Q: The target is an IrrE N-terminal-like domain-containing protein from Clostridia.

Target sequence: MTKDEITRIAQKLRNTYHVTEPEKLCQILDIWYDYMPMGTETDCIKGFINRSNRCYCIIINDDLPEELKRIIMFHEIGHYALKHMSKTICTFKDYGIYNVISDTENEANLFVAEYLLDSEETMRTLRETNSFFQTAAILNVPPEILDYKWRMLSYYKRLAGQSPIQVNSDCLKRIQIAGNS

Starting minibinder: RRLQIALALPLQEDFEEELREFLPHLNPEQRRIVLDVVREARREGRRGFVFLFLRNGKLTIHVRIR

Backbone model:
Amino acid sequence: MTKDEITRIAQKLRNTYHVTEPEKLCQILDIWYDYMPMGTETDCIKGFINRSNRCYCIIINDDLPEELKRIIMFHEIGHYALKHMSKTICTFKDYGIYNVISDTENEANLFVAEYLLDSEETMRTLRETNSFFQTAAILNVPPEILDYKWRMLSYYKRLAGQSPIQVNSDCLKRIQIAGNS
Amino acid sequence: RRLQIALALPLQEDFEEELREFLPHLNPEQRRIVLDVVREARREGRRGFVFLFLRNGKLTIHVRIR
Repeated sequence: MTKDEITRIAQKLRNTYHVTEPEKLCQILDIWYDYMPMGTETDCIKGFINRSNRCYCIIINDDLPEELKRIIMFHEIGHYALKHMSKTICTFKDYGIYNVISDTENEANLFVAEYLLDSEETMRTLRETNSFFQTAAILNVPPEILDYKWRMLSYYKRLAGQSPIQVNSDCLKRIQIAGNS
Repeated sequence: RRLQIALALPLQEDFEEELREFLPHLNPEQRRIVLDVVREARREGRRGFVFLFLRNGKLTIHVRIR
């Protein structure tokens, strides 16, 4: 899927429904959602979307911080909106999962960035603060999502260069939850 | 490094393939429990999900009815 298509889909949803809460967006899109505890370890499941015929269900790890739950739910909605539908069984082998990076995960992160962040507001905040991390805090997103927004702004030739962090597509799955290292 | 499998099985839909892929990870007692829970939940005919979570050999089962 092209970056232009991702932007159109994200902006169409945002401009049609004007929804900032992901649960309301699920209700509008007829997506079932629920919260279930799945642990706080670094390799814990953060969330997933499941499709069975005519039923879409998003499950979010209830043990996540509230702000992260919101971001993960929008990420799963991104899979729905971008038609990434497949059955999801999250399996970790003894040798780890970080060797598996999906192009669809990258696209879902781009969707979140385009849905949540206004381009003009983002560029203004970057200019005013002259700080990538302060901008992410002000815009109330993880720095990883601001990095994805930067990629889109650069693609559309509205920013030059790259952000200071340049994360991988599995960045949201690898976010460490507060607690032991 | 640790095996984790999570499934949300919609009670009103056909999930035989998903369940078939999940069951080999369970011991015989766990398989019987899962099959009994799923059968009982479907017999009620209500909308909902059976949530199955396996981590390090430990099985968690939640039934959510809406």

A: All structures and binding effects here are model predictions, and experiments might show otherwise.

Q: The binder's R1 only grazes target F92 and K93. What does R1Q do?

A: Predicted binding is essentially unchanged, so the starting design stays. Q1 makes no lasting contact, suggesting this end contributes little.

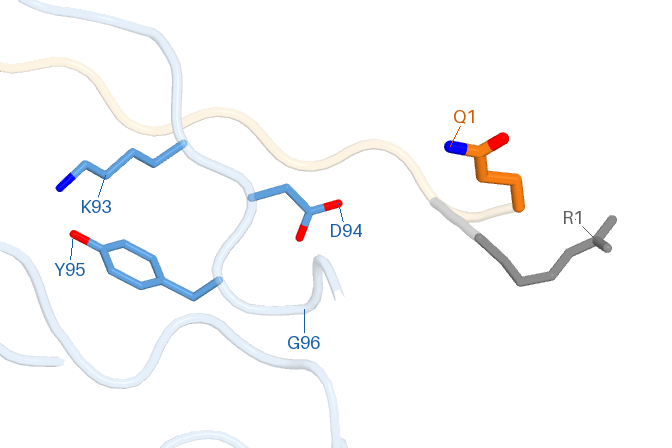
R1Q near target K93, D94 and Y95, with the old side chain gray, the new one orange and target residues blue. Each close-up shows one of several predicted models, with close polar atoms joined by dashes; the discussion ignores those that don't recur across predictions.

Q: What about L3F, E13T, E17Q and F49Y together? Binder L3 rests on target T91, E13 touches target S52 and pairs with R54, E17 is free, and F49 lies against target W32, C55 and C57.

A: This variant is predicted to bind much worse and is dropped. It has no reliable pose, and no single change can be blamed.

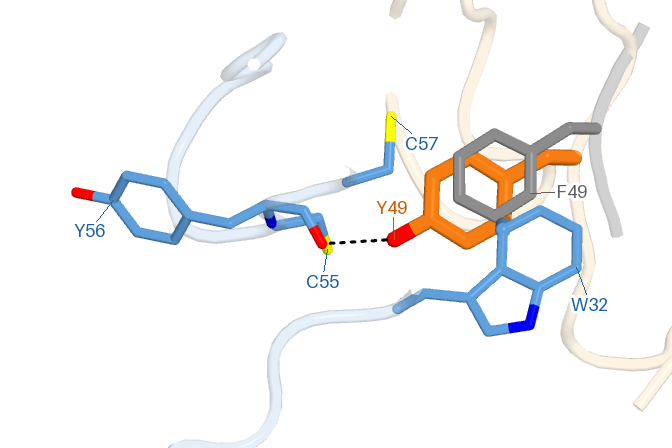
F49Y beside target W32, C55 and C57.

Q: And D14F, at a binder loop position with no steady target contact?

A: It is expected to make little difference and is not kept. The new ring finds no partner either.

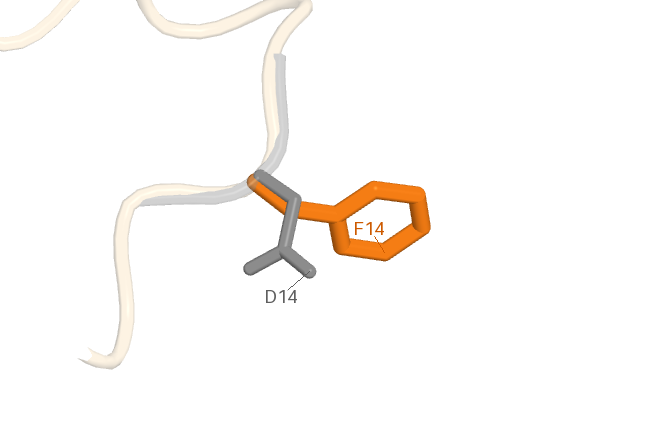
D14F, with the old binder laid onto the new pose and no target residue close enough to draw.

Q: Next come R2K, E17A, R47K and R66K. Binder R2 forms a salt bridge with target D43, E17 is free, R47 brushes target W32, and R66 packs against it.

A: The modelled interaction holds level, and none is adopted. K2 loses the bridge, A17 and K47 make no steady contact, and K66 still meets W32. That bridge seems dispensable.

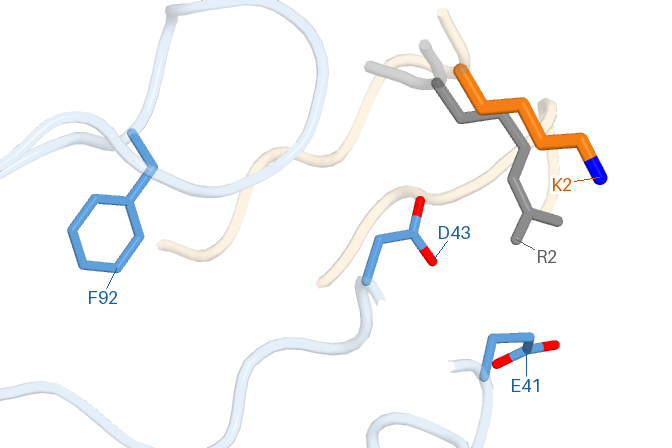
R2K with target E41, D43 and F92.

Q: Binder E21, in the first helix, has no steady contact. How does E21F fare?

A: It is predicted to strengthen binding, giving the best design so far. F21 settles against target I89, while binder A8 and F49 gain contacts. An aromatic ring probably suits this greasy loop better than a carboxylate.

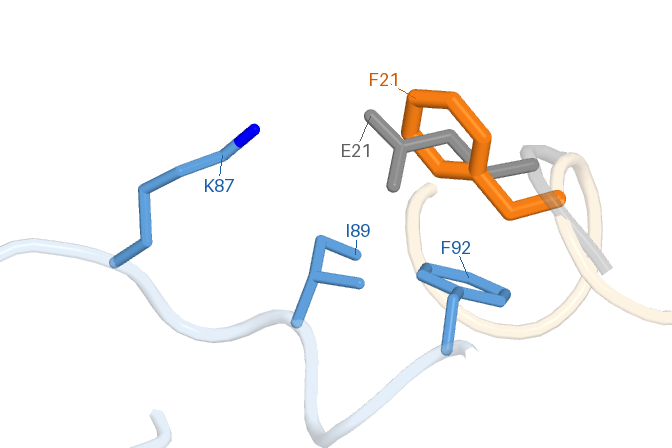
E21F near target K87, I89 and F92.

Q: With F21 in place, what about F53L and R55A? Binder F53 sits on target M38, and R55 forms salt bridges with target E41 and D43.

A: The pair is expected to hurt and is set aside. L53 still reaches M38, but A55 loses both bridges. Removing a positive charge beside two acids is a plausible cause, though the smaller leucine could contribute.

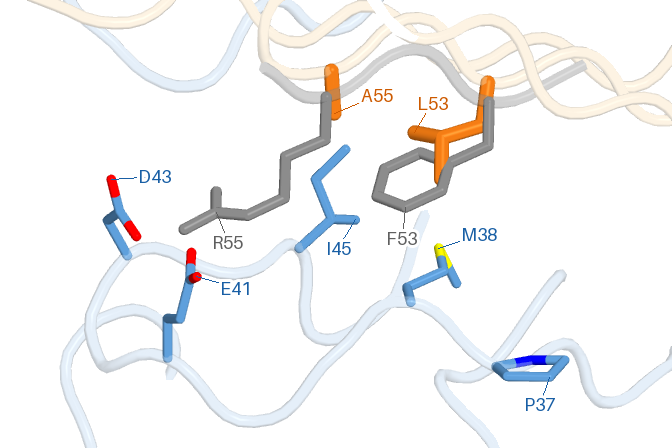
F53L and R55A near target M38, E41 and D43.

Q: Now P10F, E18Q, E40D and H62Q. Binder P10 touches target S52 and C55, E18 skims target S52 and I89, E40 is free, and H62 leans on target M36.

A: The modelled interaction gets stronger, and all four enter the best design so far. F10 spreads across target N50, S52, C55, Y56 and C57. Q18 hydrogen-bonds to the target's T88 backbone and touches I89, Q62 keeps M36, and D40 stays free. The broad aromatic contact may explain the gain, but its share cannot be separated.

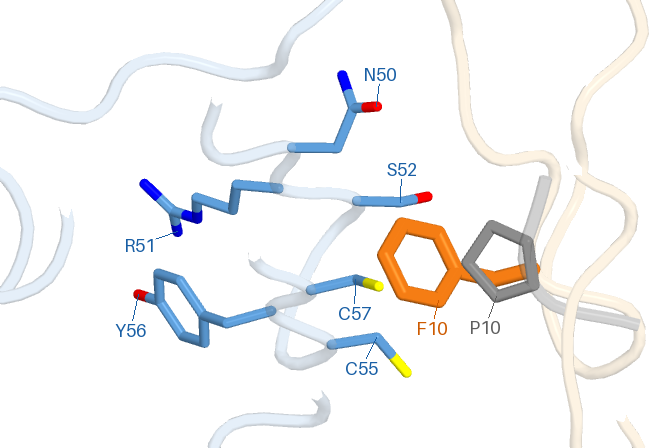
P10F with target N50, S52, C55, Y56 and C57.

Q: What happens with F21I and R66F? Binder F21 now contacts target I89, C90 and F92, while R66 pairs with target D30 and lies on W32.

A: They are predicted to destabilize the complex greatly and are discarded. No dependable pose emerges, so losing the ring, the charge or both could be responsible.

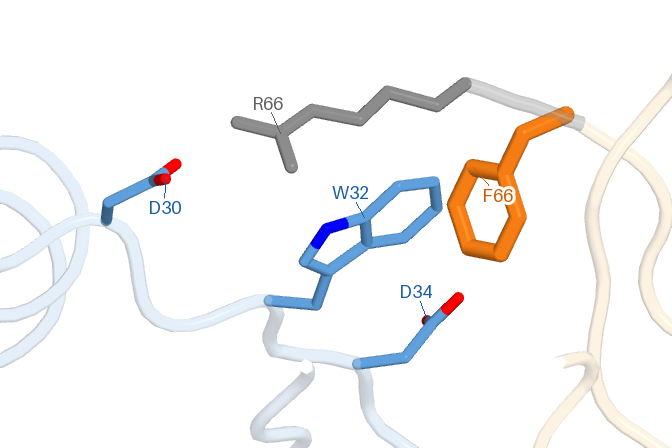
R66F near target D30, W32 and D34, with the variant laid onto the earlier design's pose.

Q: And F53M alone, replacing the binder ring that rests on target M38?

A: It is expected to hurt badly, so F53 stays. The pose becomes uncertain, leaving no contacts to explain why.

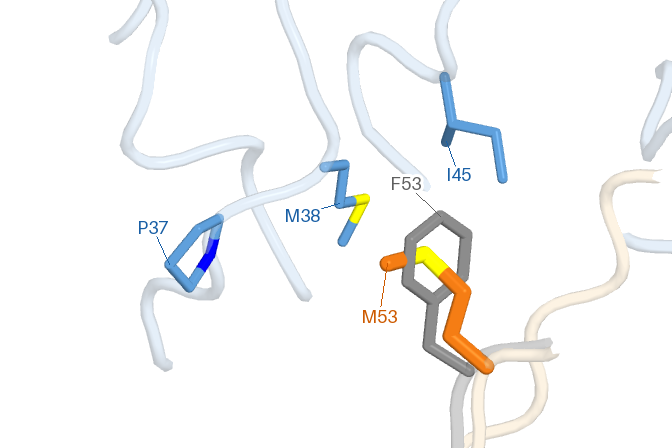
F53M beside target P37, M38 and I45.

Q: Binder R64 packs against target D34 and M36 and forms a salt bridge with D34. What does R64H do?

A: Predicted binding weakens sharply, and arginine stays. H64 manages only a hydrogen bond to D34. Shorter and mostly neutral, histidine probably cannot replace arginine's reach and charge.

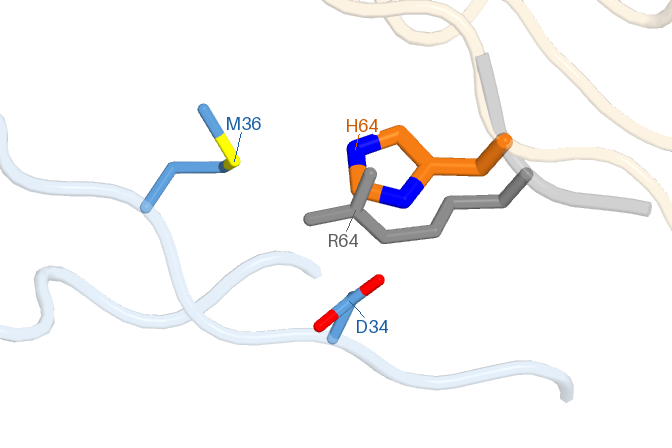
R64H with target D34 and M36.

Q: What about L3R together with F53M? Binder L3 currently touches target F92, and F53 touches target M38.

A: This variant is predicted to bind far better and becomes the best design so far. R3 forms a salt bridge with target D94, M53 keeps the M38 contact, and binder Q4 now hydrogen-bonds to the target backbone at M38 and I45 instead of D43. Since F53M alone fares poorly, L3R makes the difference, probably by anchoring the strand through its charge pair. Whether methionine adds anything is unknown.

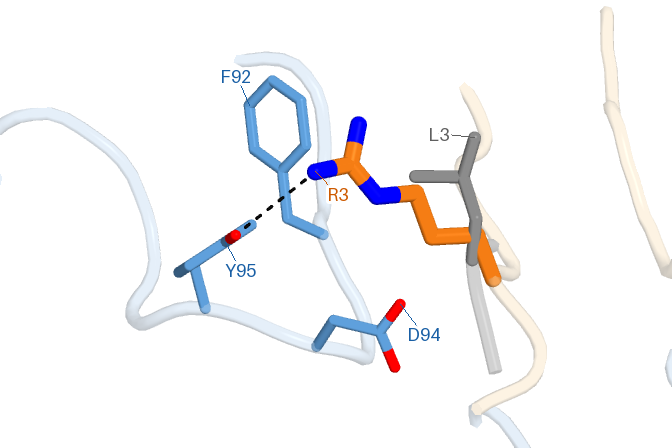
L3R near target F92, D94 and Y95.

Q: How does R64H fare in this new background, where binder R64 still pairs with target D34 and touches M36?

A: Again the modelled interaction gets much weaker, and the change is rejected. H64 contacts target W32 instead of either partner, supporting the value of the salt bridge.

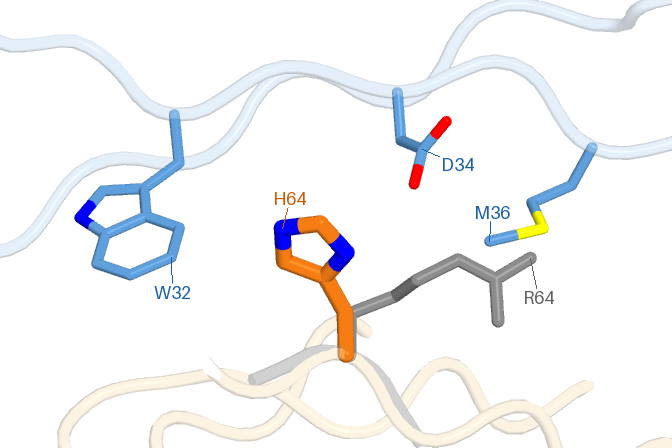
R64H among target W32, D34 and M36.

Q: Consider F10Y, Q12V, F22I and R66E. Binder F10 covers target W32, N50 to S52 and C55 to C57. Q12 touches target W32 and C55, F22 meets target C90, and R66 contacts target W32 and the Y33 backbone.

A: Together they are predicted to weaken binding severely, and none is kept. There is no trustworthy pose. E66 might be repelled by nearby target acids, but any of the four could matter.

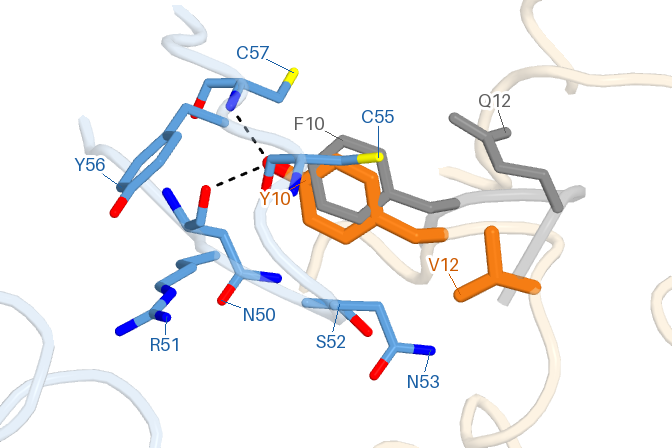
F10Y and Q12V near target N50, S52, C55 and C57.

Q: And L7V, F51A, R55K and R64K? Binder L7 touches target C90, and F51 nestles among target M36, M38, F48 and I59. Binder R55 pairs with target E41, and R64 with target D34.

A: The set is expected to hurt considerably and is dropped. V7 keeps C90 and K55 keeps its bridge, but A51 loses M38 and F48, and K64 touches D34 without a salt bridge. An underfilled hydrophobic patch and the missing charge pair are likely contributors.

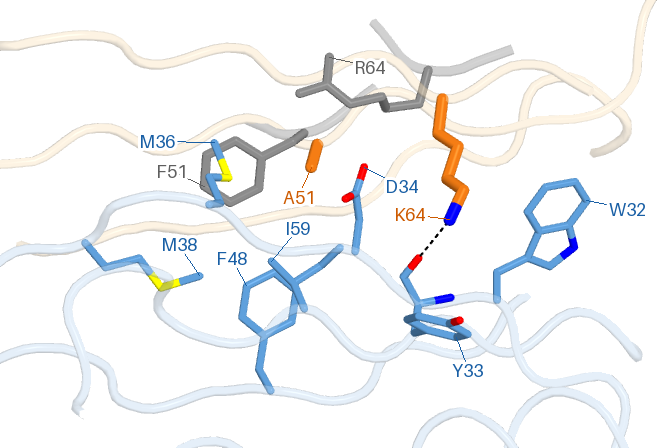
F51A and R64K with target D34, M36, M38, F48 and I59.

Q: What of R2N and F21L? Binder R2 now only brushes target D94, and F21 lightly touches target C90 and F92.

A: This variant is predicted to bind worse and is not adopted. N2 hydrogen-bonds to target D43 and L21 packs against F92, yet binder A8 loses target C57 and I59, and binder Q12 loses target W32. The first strand may shift, offsetting the local gains.

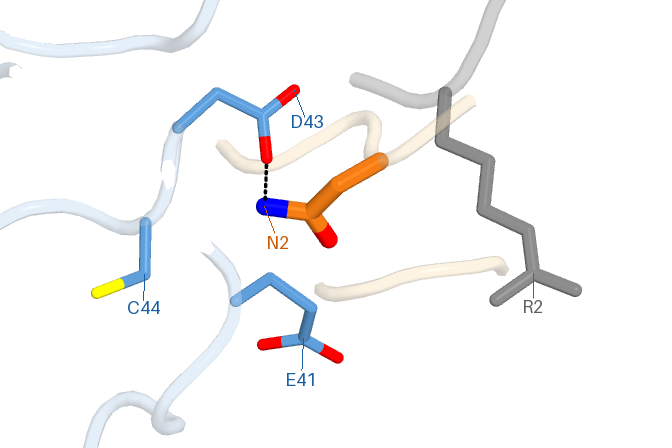
R2N near target E41, D43 and C44.

Q: Binder R66 lies on target W32 and hydrogen-bonds to the Y33 backbone. What does R66K do alone?

A: The predicted effect is neutral, so R66 remains. K66 keeps W32 without the hydrogen bond, suggesting that a long, positive side chain suffices.

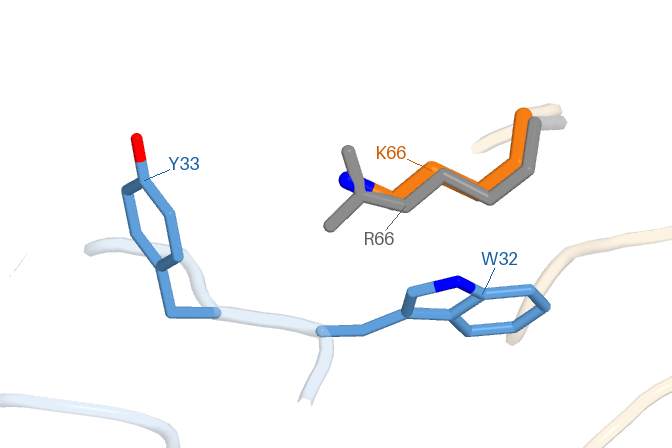
R66K beside target W32 and Y33.

Q: What about F10W, Q12D, E13M and R66L? Binder F10, Q12 and R66 all touch target W32, with F10 also covering the patch around N50 and C57. Binder E13 hydrogen-bonds to target S52 and N53.

A: The complex is predicted to be strongly destabilized, and the variant is discarded. No credible pose remains. Crowding by tryptophan or lost polar contacts are possible but unresolved causes.

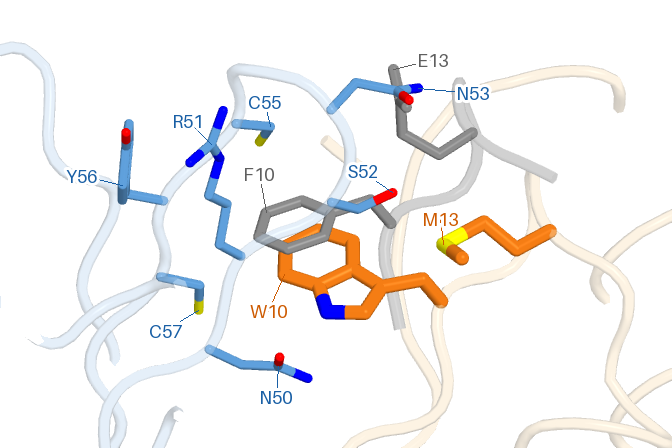
F10W and E13M near target N50, S52, N53 and C55.

Q: Which design comes out best overall?

A: The one carrying L3R, P10F, E18Q, E21F, E40D, F53M and H62Q. It is predicted to bind far better than the start, with a confidently modelled interface.

Final sequence: RRRQIALALFLQEDFEEQLRFFLPHLNPEQRRIVLDVVRDARREGRRGFVFLMLRNGKLTIQVRIR

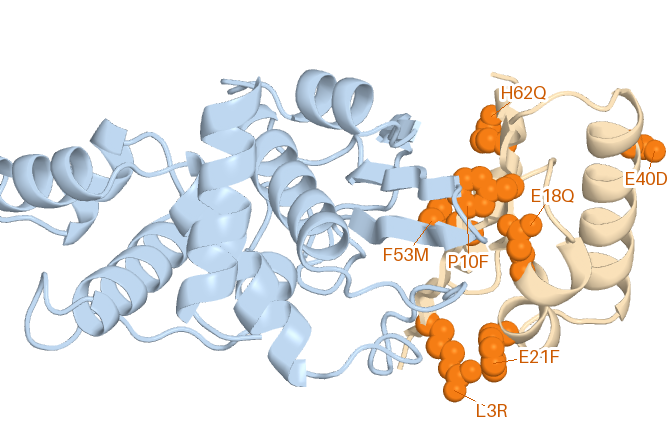
The whole final complex, with the target pale blue, the binder pale orange and changed side chains as orange spheres.

Q: What does this target want from a binder?

A: The predictions favor a first strand whose backbone hydrogen-bonds to target K93, T91 and N50 through binder positions 4, 6 and 8. Hydrophobic side chains cover the center: binder F49 and F51 over target W32, M36, F48 and I59, F10 around target C55, and M53 on target M38, though methionine is favored only alongside R3. The binder's first helix does best with phenylalanine at 21, near the target's I89 to F92 loop.

Around that center, the predictions favor positive charges facing acids: binder R3 with target D94, R55 with E41, and R64 with D34. Binder position 66 accepts arginine or lysine against target W32, while 1 and 14 appear tolerant.

The clearest thing to avoid is histidine at binder position 64. Shrinking F21 or F51, replacing F10, and removing the positive charge at 55 or 66 also look unfavorable, though that evidence comes only from combined changes.